# Edits to a minibinder against a bacterial mobilisation domain-containing protein

Target, a bacterial mobilisation domain-containing protein: MEKKYTITLRLSYDQFAWLGALCRRSKQTQSAVIRSLIENGTVRERITKEHIHIIRQLIGESTNLNQLAKQANTYGFFAVAKRCEKMAQHINQLIKQLKDDR

Starting binder: DDDSEELEELLEELSEELQVLVKELRKSAKEEAKRKAARGGSGSSPEDKELEAIDRGIARATTRFLSRLEDFVDAMQ

Folding the sequences together gives this model.
């Protein structure tokens, strides 16, 4: 029946200061700015210590694979090398994404 | 956020190691193809079979690693 819903938020000092700057720059109310951010924004998964742990394990594995690859002797590795190259490209895209989100 | 910066640094390190891995795998594949073409390509000796088994092991390990890395990247998107 009612078309509007109310939320209550508590913000850190830095979050509140930034919201204020956005309001001043856009000449809009706090509510209007928040609605715009909701309509146009996205929410990303927060980086956790588990993510750091997993990536450190993967780096260790890649180091071991590099040592083994020096002993490689067959043609079959071309397909695997292509997969590695495509994965490096995906990693670089993820790095750019993390930098842009700052 | 320190975790985001740490992740970024670790991903850069991983990307560099992957580029090295690609180079090594391509180099090894080219060298072996040249040797086998020169010998006629038959893998009849016990030494050749041992090298092929080692290479299959390396390919399997690399494939498992790539699968884990793909899972991680997919979870981050």
């Amino acid at each position: 029946m009612e078309k509007k819903y109310t939320i209550t938020l508590r913000l850190s000092y830095d979050q509140f200061a930034w919201l204020g700057a956005l309001c001043r720059r856009s000449k809009q109310t706090q509510s209007a700015v928040i609605r715009s951010l909701i309509e146009n924004g996205t929410v990303r998964e927060r980086i956790t210590k588990e993510h750091i742990h997993i990536i450190r394990q993967l780096i260790g594995e890649s180091t071991n694979l590099n040592q083994l690859a020096k002993q490689a002797n067959t043609y079959g590795f071309f397909a695997v090398a292509k997969r590695c190259e495509k994965m490096a490209q995906h990693i670089n895209q993820l790095i750019k994404q993390l930098k842009d989100d700052r | 956020d320190d975790d985001s910066e740490e992740l970024e640094e670790l991903l850069e390190e991983l990307s560099e190691e992957l580029q090295v891995l690609v180079k090594e795998l391509r180099k090894s594949a080219k060298e072996e193809a040249k040797r086998k073409a020169a010998r006629g390509g038959s893998g009849s000796s016990p030494e050749d079979k041992e090298l092929e088994a080692i290479d299959r092991g390396i390919a399997r390990a690399t494939t498992r690693f790539l699968s884990r890395l793909e899972d991680f990247v997919d979870a981050m998107q």

All structures here are computed, and each effect comes from comparing predicted interfaces rather than from measurement.

## The two binder helices

Candidate 1 edits the binder with aspartate in place of Glu5, phenylalanine in place of Asp55 and glutamate in place of Met76. Glu5, in helix 1, pairs with target Arg102. In helix 2, Asp55 hydrogen-bonds to the backbone of target Asn73 and Thr74, and Met76 meets target Ile47, His51 and Leu94. The candidate ranks far lower, with no reliable binding arrangement, so the start remains the working design. Losing side-chain hydrogen bonding and putting charge on a nonpolar patch could both contribute.

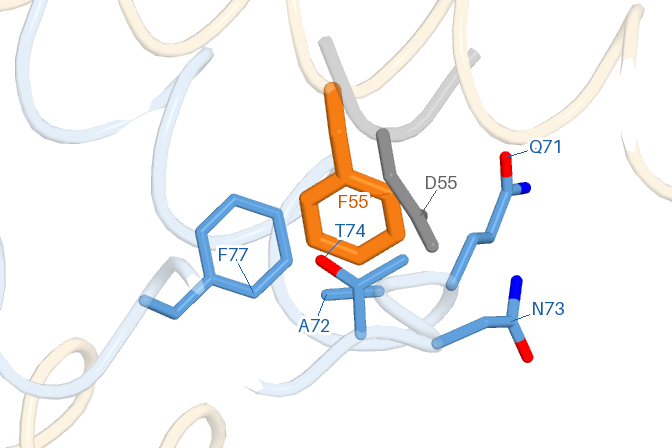
Phenylalanine in place of Asp55, overlaid on the earlier pose near target Asn73, Thr74 and Phe77, with the old side chain gray, the new one orange and target residues blue. In every panel, a dashed line is a polar contact in that particular model; only those that persist from model to model count as bonds in the text.

Candidate 2 has tryptophan in place of Glu8, phenylalanine in place of Leu21 and methionine in place of Val73. Glu8 forms salt bridges with target Lys99 and Arg102, Leu21 lies against target Leu65, Asn66 and Cys84, and Val73 grazes target Met87 and Ile91. It underperforms badly in silico. Its placement is uncertain; the larger side chains may crowd the interface, and tryptophan cannot form the salt bridges.

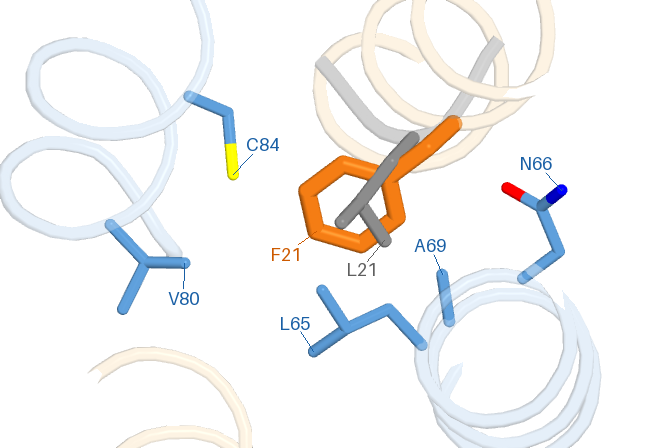
Phenylalanine in place of Leu21, with target Leu65, Asn66 and Cys84.

Candidate 3 carries phenylalanine in place of Leu11, asparagine in place of Asp55 and leucine in place of Ala75. Leu11 nestles among target Ile55, Ile91, Leu94 and Ile95, Asp55 bonds to the target loop, and Ala75 only brushes target Glu45. The set is predicted to be very harmful, leaving no dependable pose. A rigid ring may fit the aliphatic cluster poorly, though no edit is tested alone.

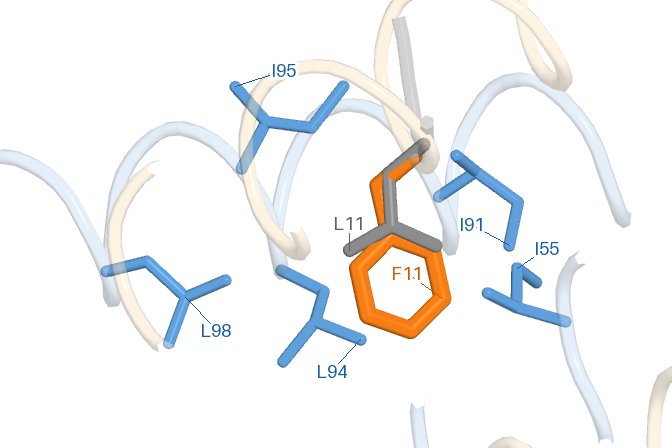
Phenylalanine in place of Leu11, overlaid on the earlier pose near target Ile55, Ile91, Leu94 and Ile95.

Candidate 4 introduces lysine in place of Glu17, phenylalanine in place of Leu18, methionine in place of Val20 and leucine in place of Thr62. On the target, Glu17 hydrogen-bonds to Ser62, Thr63 and Asn66, Leu18 touches Met87 and Ala88, Val20 touches Asn66, and Thr62 touches Leu65 and Val80. The candidate comes out far behind in the prediction. No trustworthy complex emerges, perhaps because the added bulk holds the helices apart.

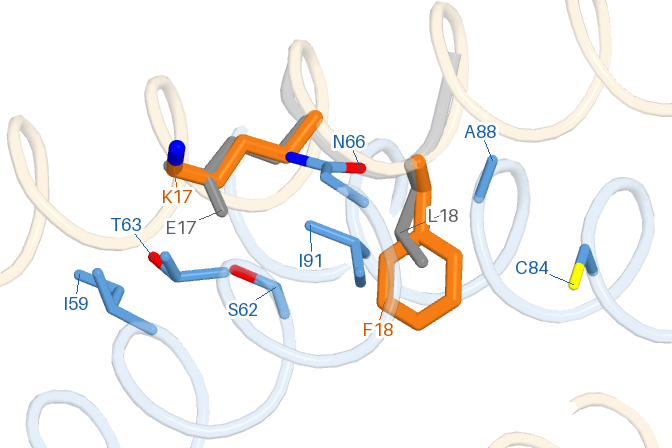
Lysine in place of Glu17 and phenylalanine in place of Leu18, with target Ser62, Thr63, Asn66 and Ala88.

## The Asn73 loop of the target and the surrounding helices

Candidate 5 uses glycine in place of Glu6, glutamine in place of Asp55, methionine in place of Glu70 and alanine in place of Val73. Glu6 and Glu70 pair with target Arg56 and Arg83, respectively; Asp55 holds the loop, and Val73 skims target Met87 and Ile91. It ranks much lower and cannot be placed with confidence. Both salt bridges are forfeited, and glycine may loosen helix 1.

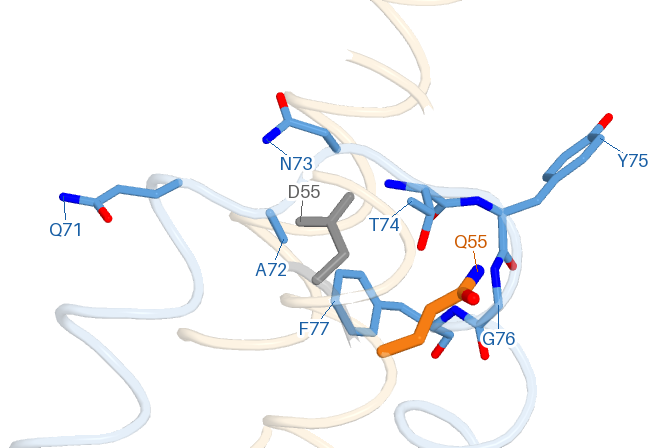
Glutamine in place of Asp55, overlaid on the earlier pose near target Ala72, Asn73 and Thr74.

In candidate 6 the edits are alanine in place of Ser4, tyrosine in place of Asp55 and methionine in place of Phe72. Ser4 hardly reaches target Ile47 and Leu98, Asp55 sits at the loop, and Phe72 covers target His51, Ile54, Ile55 and Leu58. The combination is predicted to bind far more weakly. The pose is unresolved. Tyrosine may be too large for the loop site, and methionine lacks the ring's broad surface.

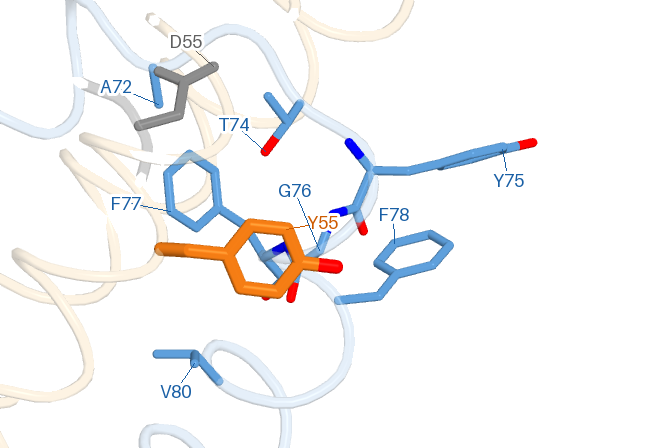
Tyrosine in place of Asp55, overlaid on the earlier pose near target Thr74, Tyr75 and Phe77.

Candidate 7 combines isoleucine in place of Glu24, glutamate in place of Asp55 and arginine in place of Leu66. Glu24 rests on target Ala69 and Lys70, Asp55 on the loop, and Leu66 on target Arg83, Cys84 and Met87. It ranks about level, and the working design stays. The binder shifts: Glu55 meets target Ala69 and Lys70, Arg66 meets target Ile59, and Ile24 has no stable partner. New nonpolar contacts may offset the lost salt bridges to target Lys49 and from binder Glu5.

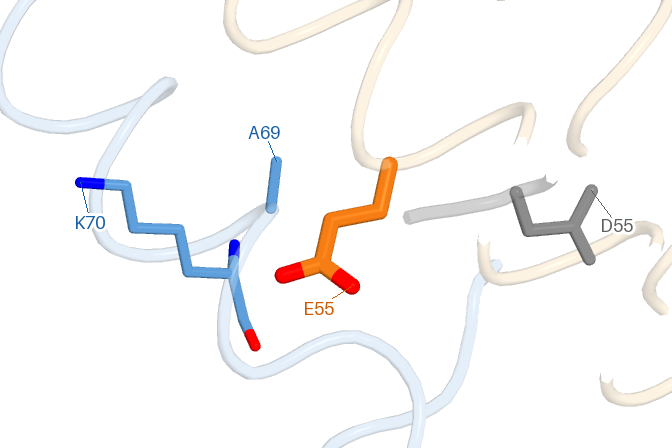
Glutamate in place of Asp55 near target Ala69 and Lys70, with the old binder overlaid on the new pose.

Candidate 8 has leucine in place of Asp3, alanine in place of Asp55 and alanine in place of Thr62. Asp3 pairs with target Lys49, Asp55 bonds to the loop backbone, and Thr62 contacts target Leu65 and Val80. The prediction puts it far behind, without a credible pose. The loss of polar anchors at separate ends of the interface is a plausible cause.

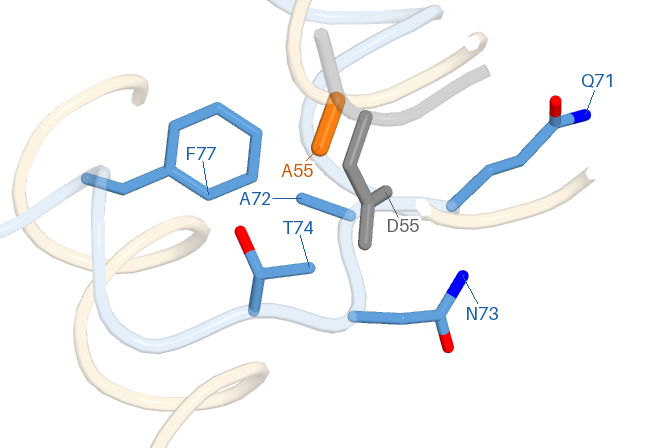
Alanine in place of Asp55, overlaid on the earlier pose near target Asn73, Thr74 and Phe77.

Candidate 9 brings leucine in place of Glu17, alanine in place of Val22, alanine in place of Ser28 and glycine in place of Glu32. On the target, Glu17 bonds to Ser62 and Thr63, Val22 touches Ala81, Cys84 and Glu85, Ser28 bonds to the Ala72 backbone, and Glu32 touches Asn73 and Thr74. It outperforms the start in silico, and all four edits enter the working design. Leu17 now lies against target Ser62, Ala22 keeps target Ala81 and Glu85, Ala28 reaches target Phe77, and Gly32 just skirts the loop. Smaller side chains may let helix 1 settle closer, although the credit cannot be divided.

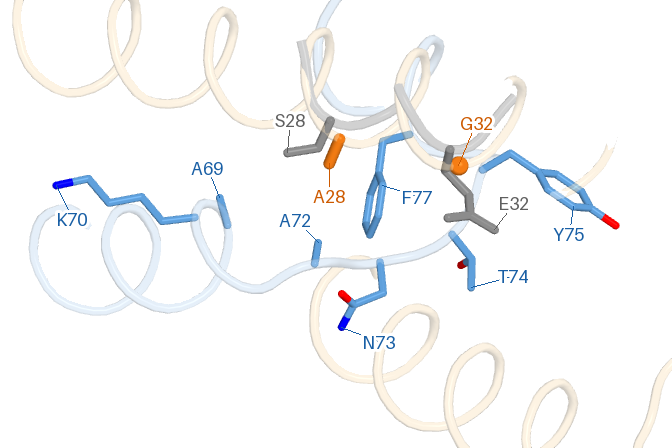
Alanine in place of Ser28 and glycine in place of Glu32, with target Ala72, Asn73, Thr74 and Phe77.

Candidate 10 places methionine in place of Leu21, asparagine in place of Asp55 and valine in place of Ile58. Leu21 contacts target Leu65, Asn66 and Cys84, Asp55 bonds to the backbone of target Asn73 and Thr74, and Ile58 meets target Leu68, Ala72 and Phe77. It ranks higher and becomes the working design. Met21 adds target Ser62, Asn55 keeps the bond to target Asn73, and Val58 retains its partners. Binder Ala28 gains a backbone hydrogen bond with target Thr74, suggesting a better-seated loop. Asparagine also appeared in candidate 3, so that loss may reflect its companion edits or the different background.

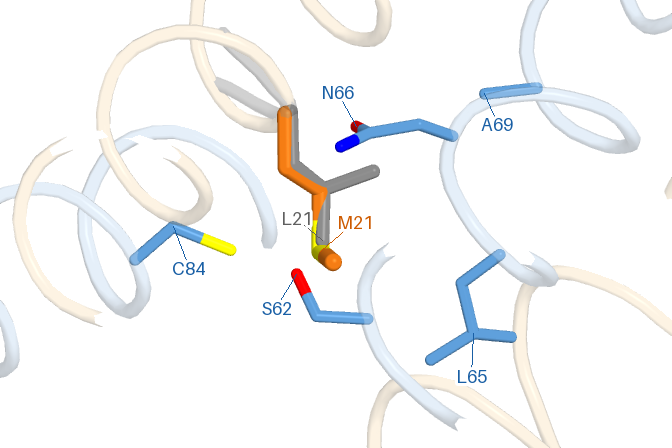
Methionine in place of Leu21, with target Ser62, Leu65, Asn66 and Cys84.

Candidate 11 contains leucine in place of Ala29, alanine in place of Phe72 and asparagine in place of Gln77. Ala29 faces target Tyr75, Phe77 and Phe78, Phe72 covers target His51, Ile54 and Ile55, and Gln77 lightly touches target Leu94 and Gln97. These edits are predicted to be severely harmful, and no firm pose results. Leucine may crowd the aromatic cluster while alanine leaves a gap at the other end.

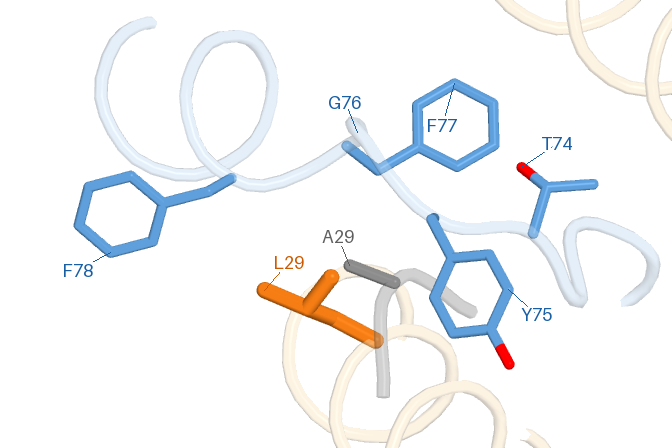
Leucine in place of Ala29, with target Tyr75, Phe77 and Phe78.

## The central helical surface and its edges

Candidate 12 has glutamine in place of Met21, isoleucine in place of Val58 and tyrosine in place of Phe72. On the target, Met21 spans Ser62, Leu65, Asn66 and Cys84, Val58 meets Leu68, Ala72 and Phe77, and Phe72 meets His51, Ile54 and Ile55. It falls far behind in the prediction, with its position in doubt. Burying an amide and a hydroxyl against largely nonpolar surfaces may be costly.

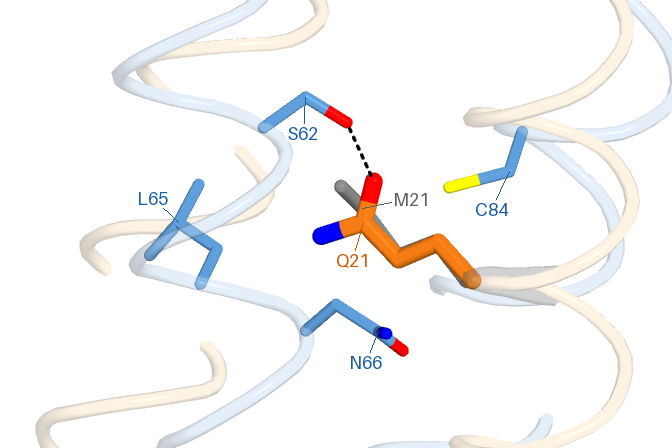
Glutamine in place of Met21, with target Ser62, Leu65, Asn66 and Cys84.

Candidate 13 takes lysine in place of Glu31, isoleucine in place of Leu51 and lysine in place of Phe65. Glu31 grazes target Ala72 and Asn73, Leu51 touches target Asn73, and Phe65 lies across target Leu58, Glu61, Ser62 and Leu65. Predicted binding is much weaker. Lys31 reaches target Asn73 as Ile51 draws away from it. Lys65 hydrogen-bonds to target Ser62 but abandons both leucines, probably a poor trade for the ring's nonpolar cover.

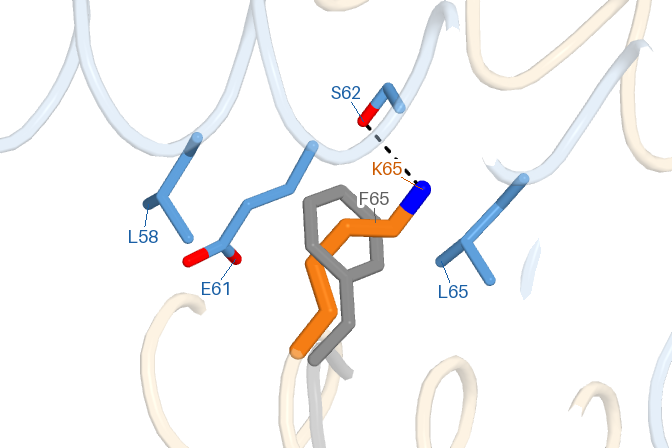
Lysine in place of Phe65, with target Leu58, Glu61, Ser62 and Leu65.

Candidate 14 carries glutamate in place of Ser4, leucine in place of Met21 and glutamine in place of Ala59. Ser4 is marginally in touch with target Ile47, Met21 spans target Ser62, Leu65, Asn66 and Cys84, and Ala59 touches target Phe77. The candidate comes out ahead in the prediction and becomes the working design. Glu4 rests on target Ile47 and Gln59 extends to target Val80, while Leu21 gives up target Ser62 and the backbone bond to Asn66. The longer side chains at 4 and 59 may supply the gain. Both leucine and methionine at 21 occur in improved designs, so either seems acceptable.

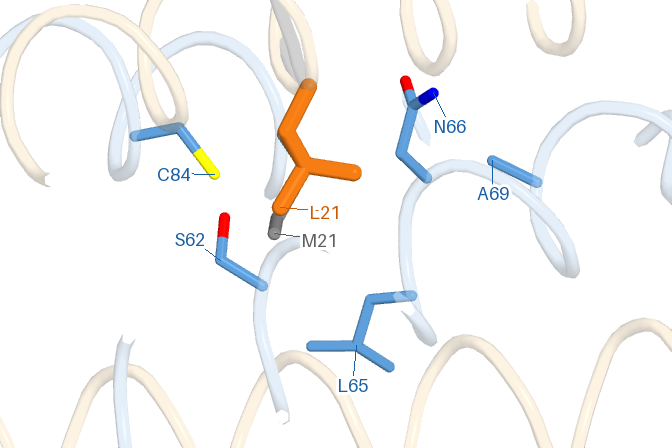
Leucine in place of Met21, with target Leu65, Asn66 and Cys84.

Candidate 15 introduces leucine in place of Asp3, arginine in place of Gln19 and isoleucine in place of Val58. Asp3 pairs with target Lys49, Gln19 touches target Ala88, and Val58 meets target Leu68 and Phe77. It underperforms heavily in silico. Leu3 contacts target Ile47, Thr48 and Lys49 without the salt bridge, Arg19 scarcely reaches target Ala88, and Ile58 keeps the same partners. Binder Leu11 also loses target Ile55. The missing charge pair may matter, but the contacts do not fully explain so large a drop.

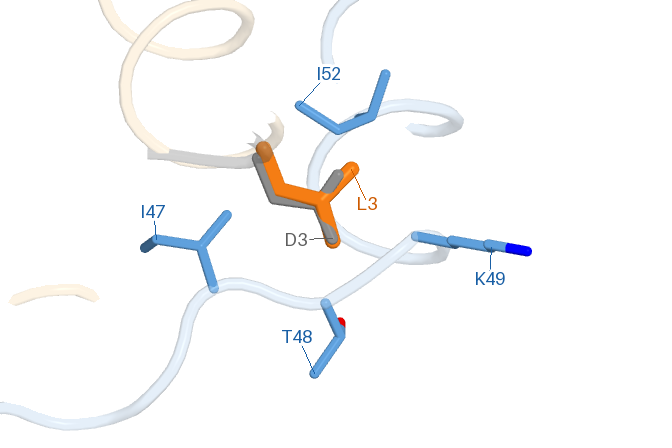
Leucine in place of Asp3, with target Ile47, Thr48 and Lys49.

Candidate 16 uses glutamate in place of Ser15, lysine in place of Leu21 and leucine in place of Phe65. On the target, Ser15 touches Ile91 and bonds to Asn92, Leu21 meets Leu65, Asn66 and Cys84, and Phe65 covers Leu58, Glu61, Ser62 and Leu65. It ranks far lower and yields no convincing complex. Charges at close-fitting positions, along with a smaller side chain at 65, likely disturb the core.

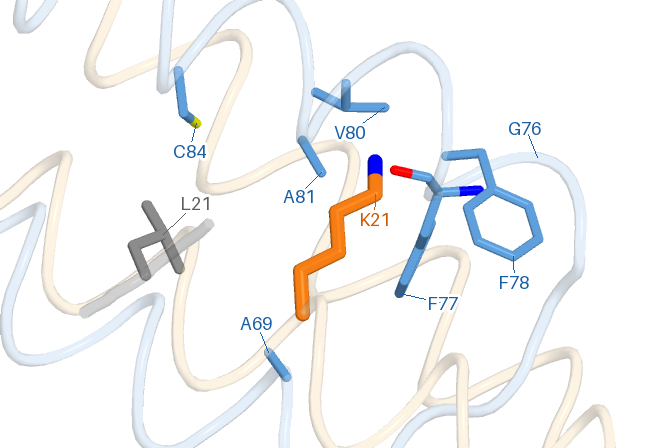
Lysine in place of Leu21, overlaid on the earlier pose near target Ala69, Val80 and Cys84.

Candidate 17 has lysine in place of Glu5, threonine in place of Leu11, histidine in place of Glu24 and methionine in place of Leu25. On the target, Glu5 pairs with Arg102, Leu11 fills the Ile55, Ile91, Leu94 and Ile95 cluster, Glu24 touches Lys70, and Leu25 meets Ala69, Phe77, Val80 and Ala81. Together the edits are predicted to be strongly harmful. Lys5 has no lasting partner, Thr11 reaches only target Ile95 and Leu98, His24 keeps target Lys70, and Met25 loses target Phe77. Thinner nonpolar packing and the lost salt bridge probably combine.

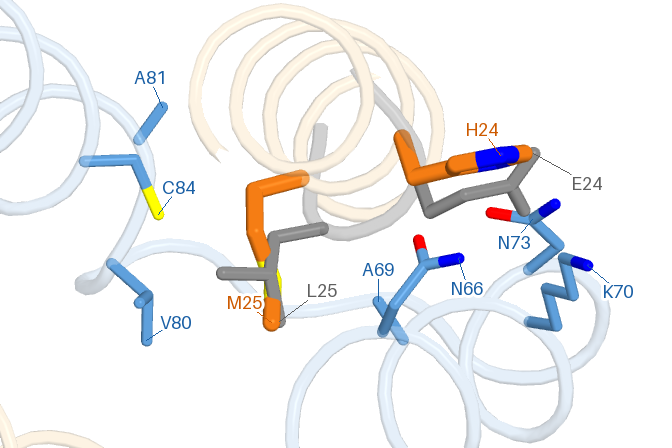
Methionine in place of Leu25 and histidine in place of Glu24, with target Ala69, Lys70, Val80 and Ala81.

## The interface as a whole

Candidate 14, which builds on candidates 9 and 10, is the best overall. It ranks far higher than the start, and its interface is predicted with confidence.

Final binder: DDDEEELEELLEELSELLQVLAKELRKAAKEGAKRKAARGGSGSSPEDKELEAINRGVQRATTRFLSRLEDFVDAMQ

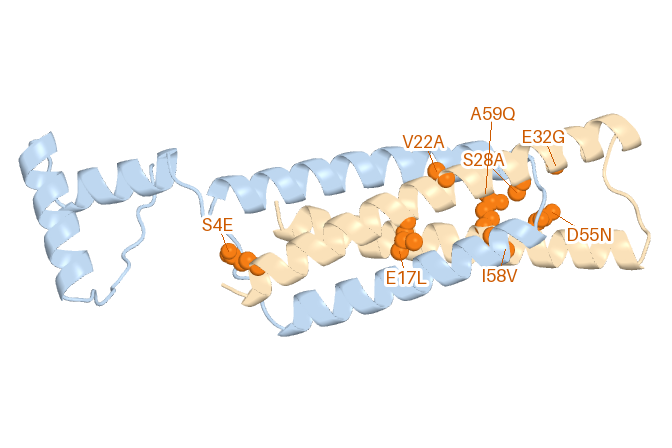
The final complex, with the target pale blue, the binder pale orange and side chains that differ from the start as orange spheres.

Because edits always came in groups, preferences at single positions are inferences. The predictions favor a continuous nonpolar face on the target's helices. Binder leucines at 7, 10, 11, 14, 18, 25, 66 and 69 carry it, together with leucine or methionine at 21, phenylalanine at 65 and 72, and Met76.

Near the target's Asn73 loop and Phe77, they favor compact binder residues: Ala28, Ala29, Gly32 and Val58, with asparagine or aspartate at 55 bonding to the loop backbone. Around the rim, they favor acidic binder residues at 3, 5, 6, 8, 12 and 70 facing target Lys49, Arg56, Arg83, Lys99 and Arg102, and binder Arg26 and Arg68 facing target Glu85 and Glu61.

They disfavor combinations that put aromatic bulk at binder positions 11, 18, 21 or 55, bring polar or charged groups to 11, 21, 65 or 76, replace either phenylalanine, or strip the acidic rim.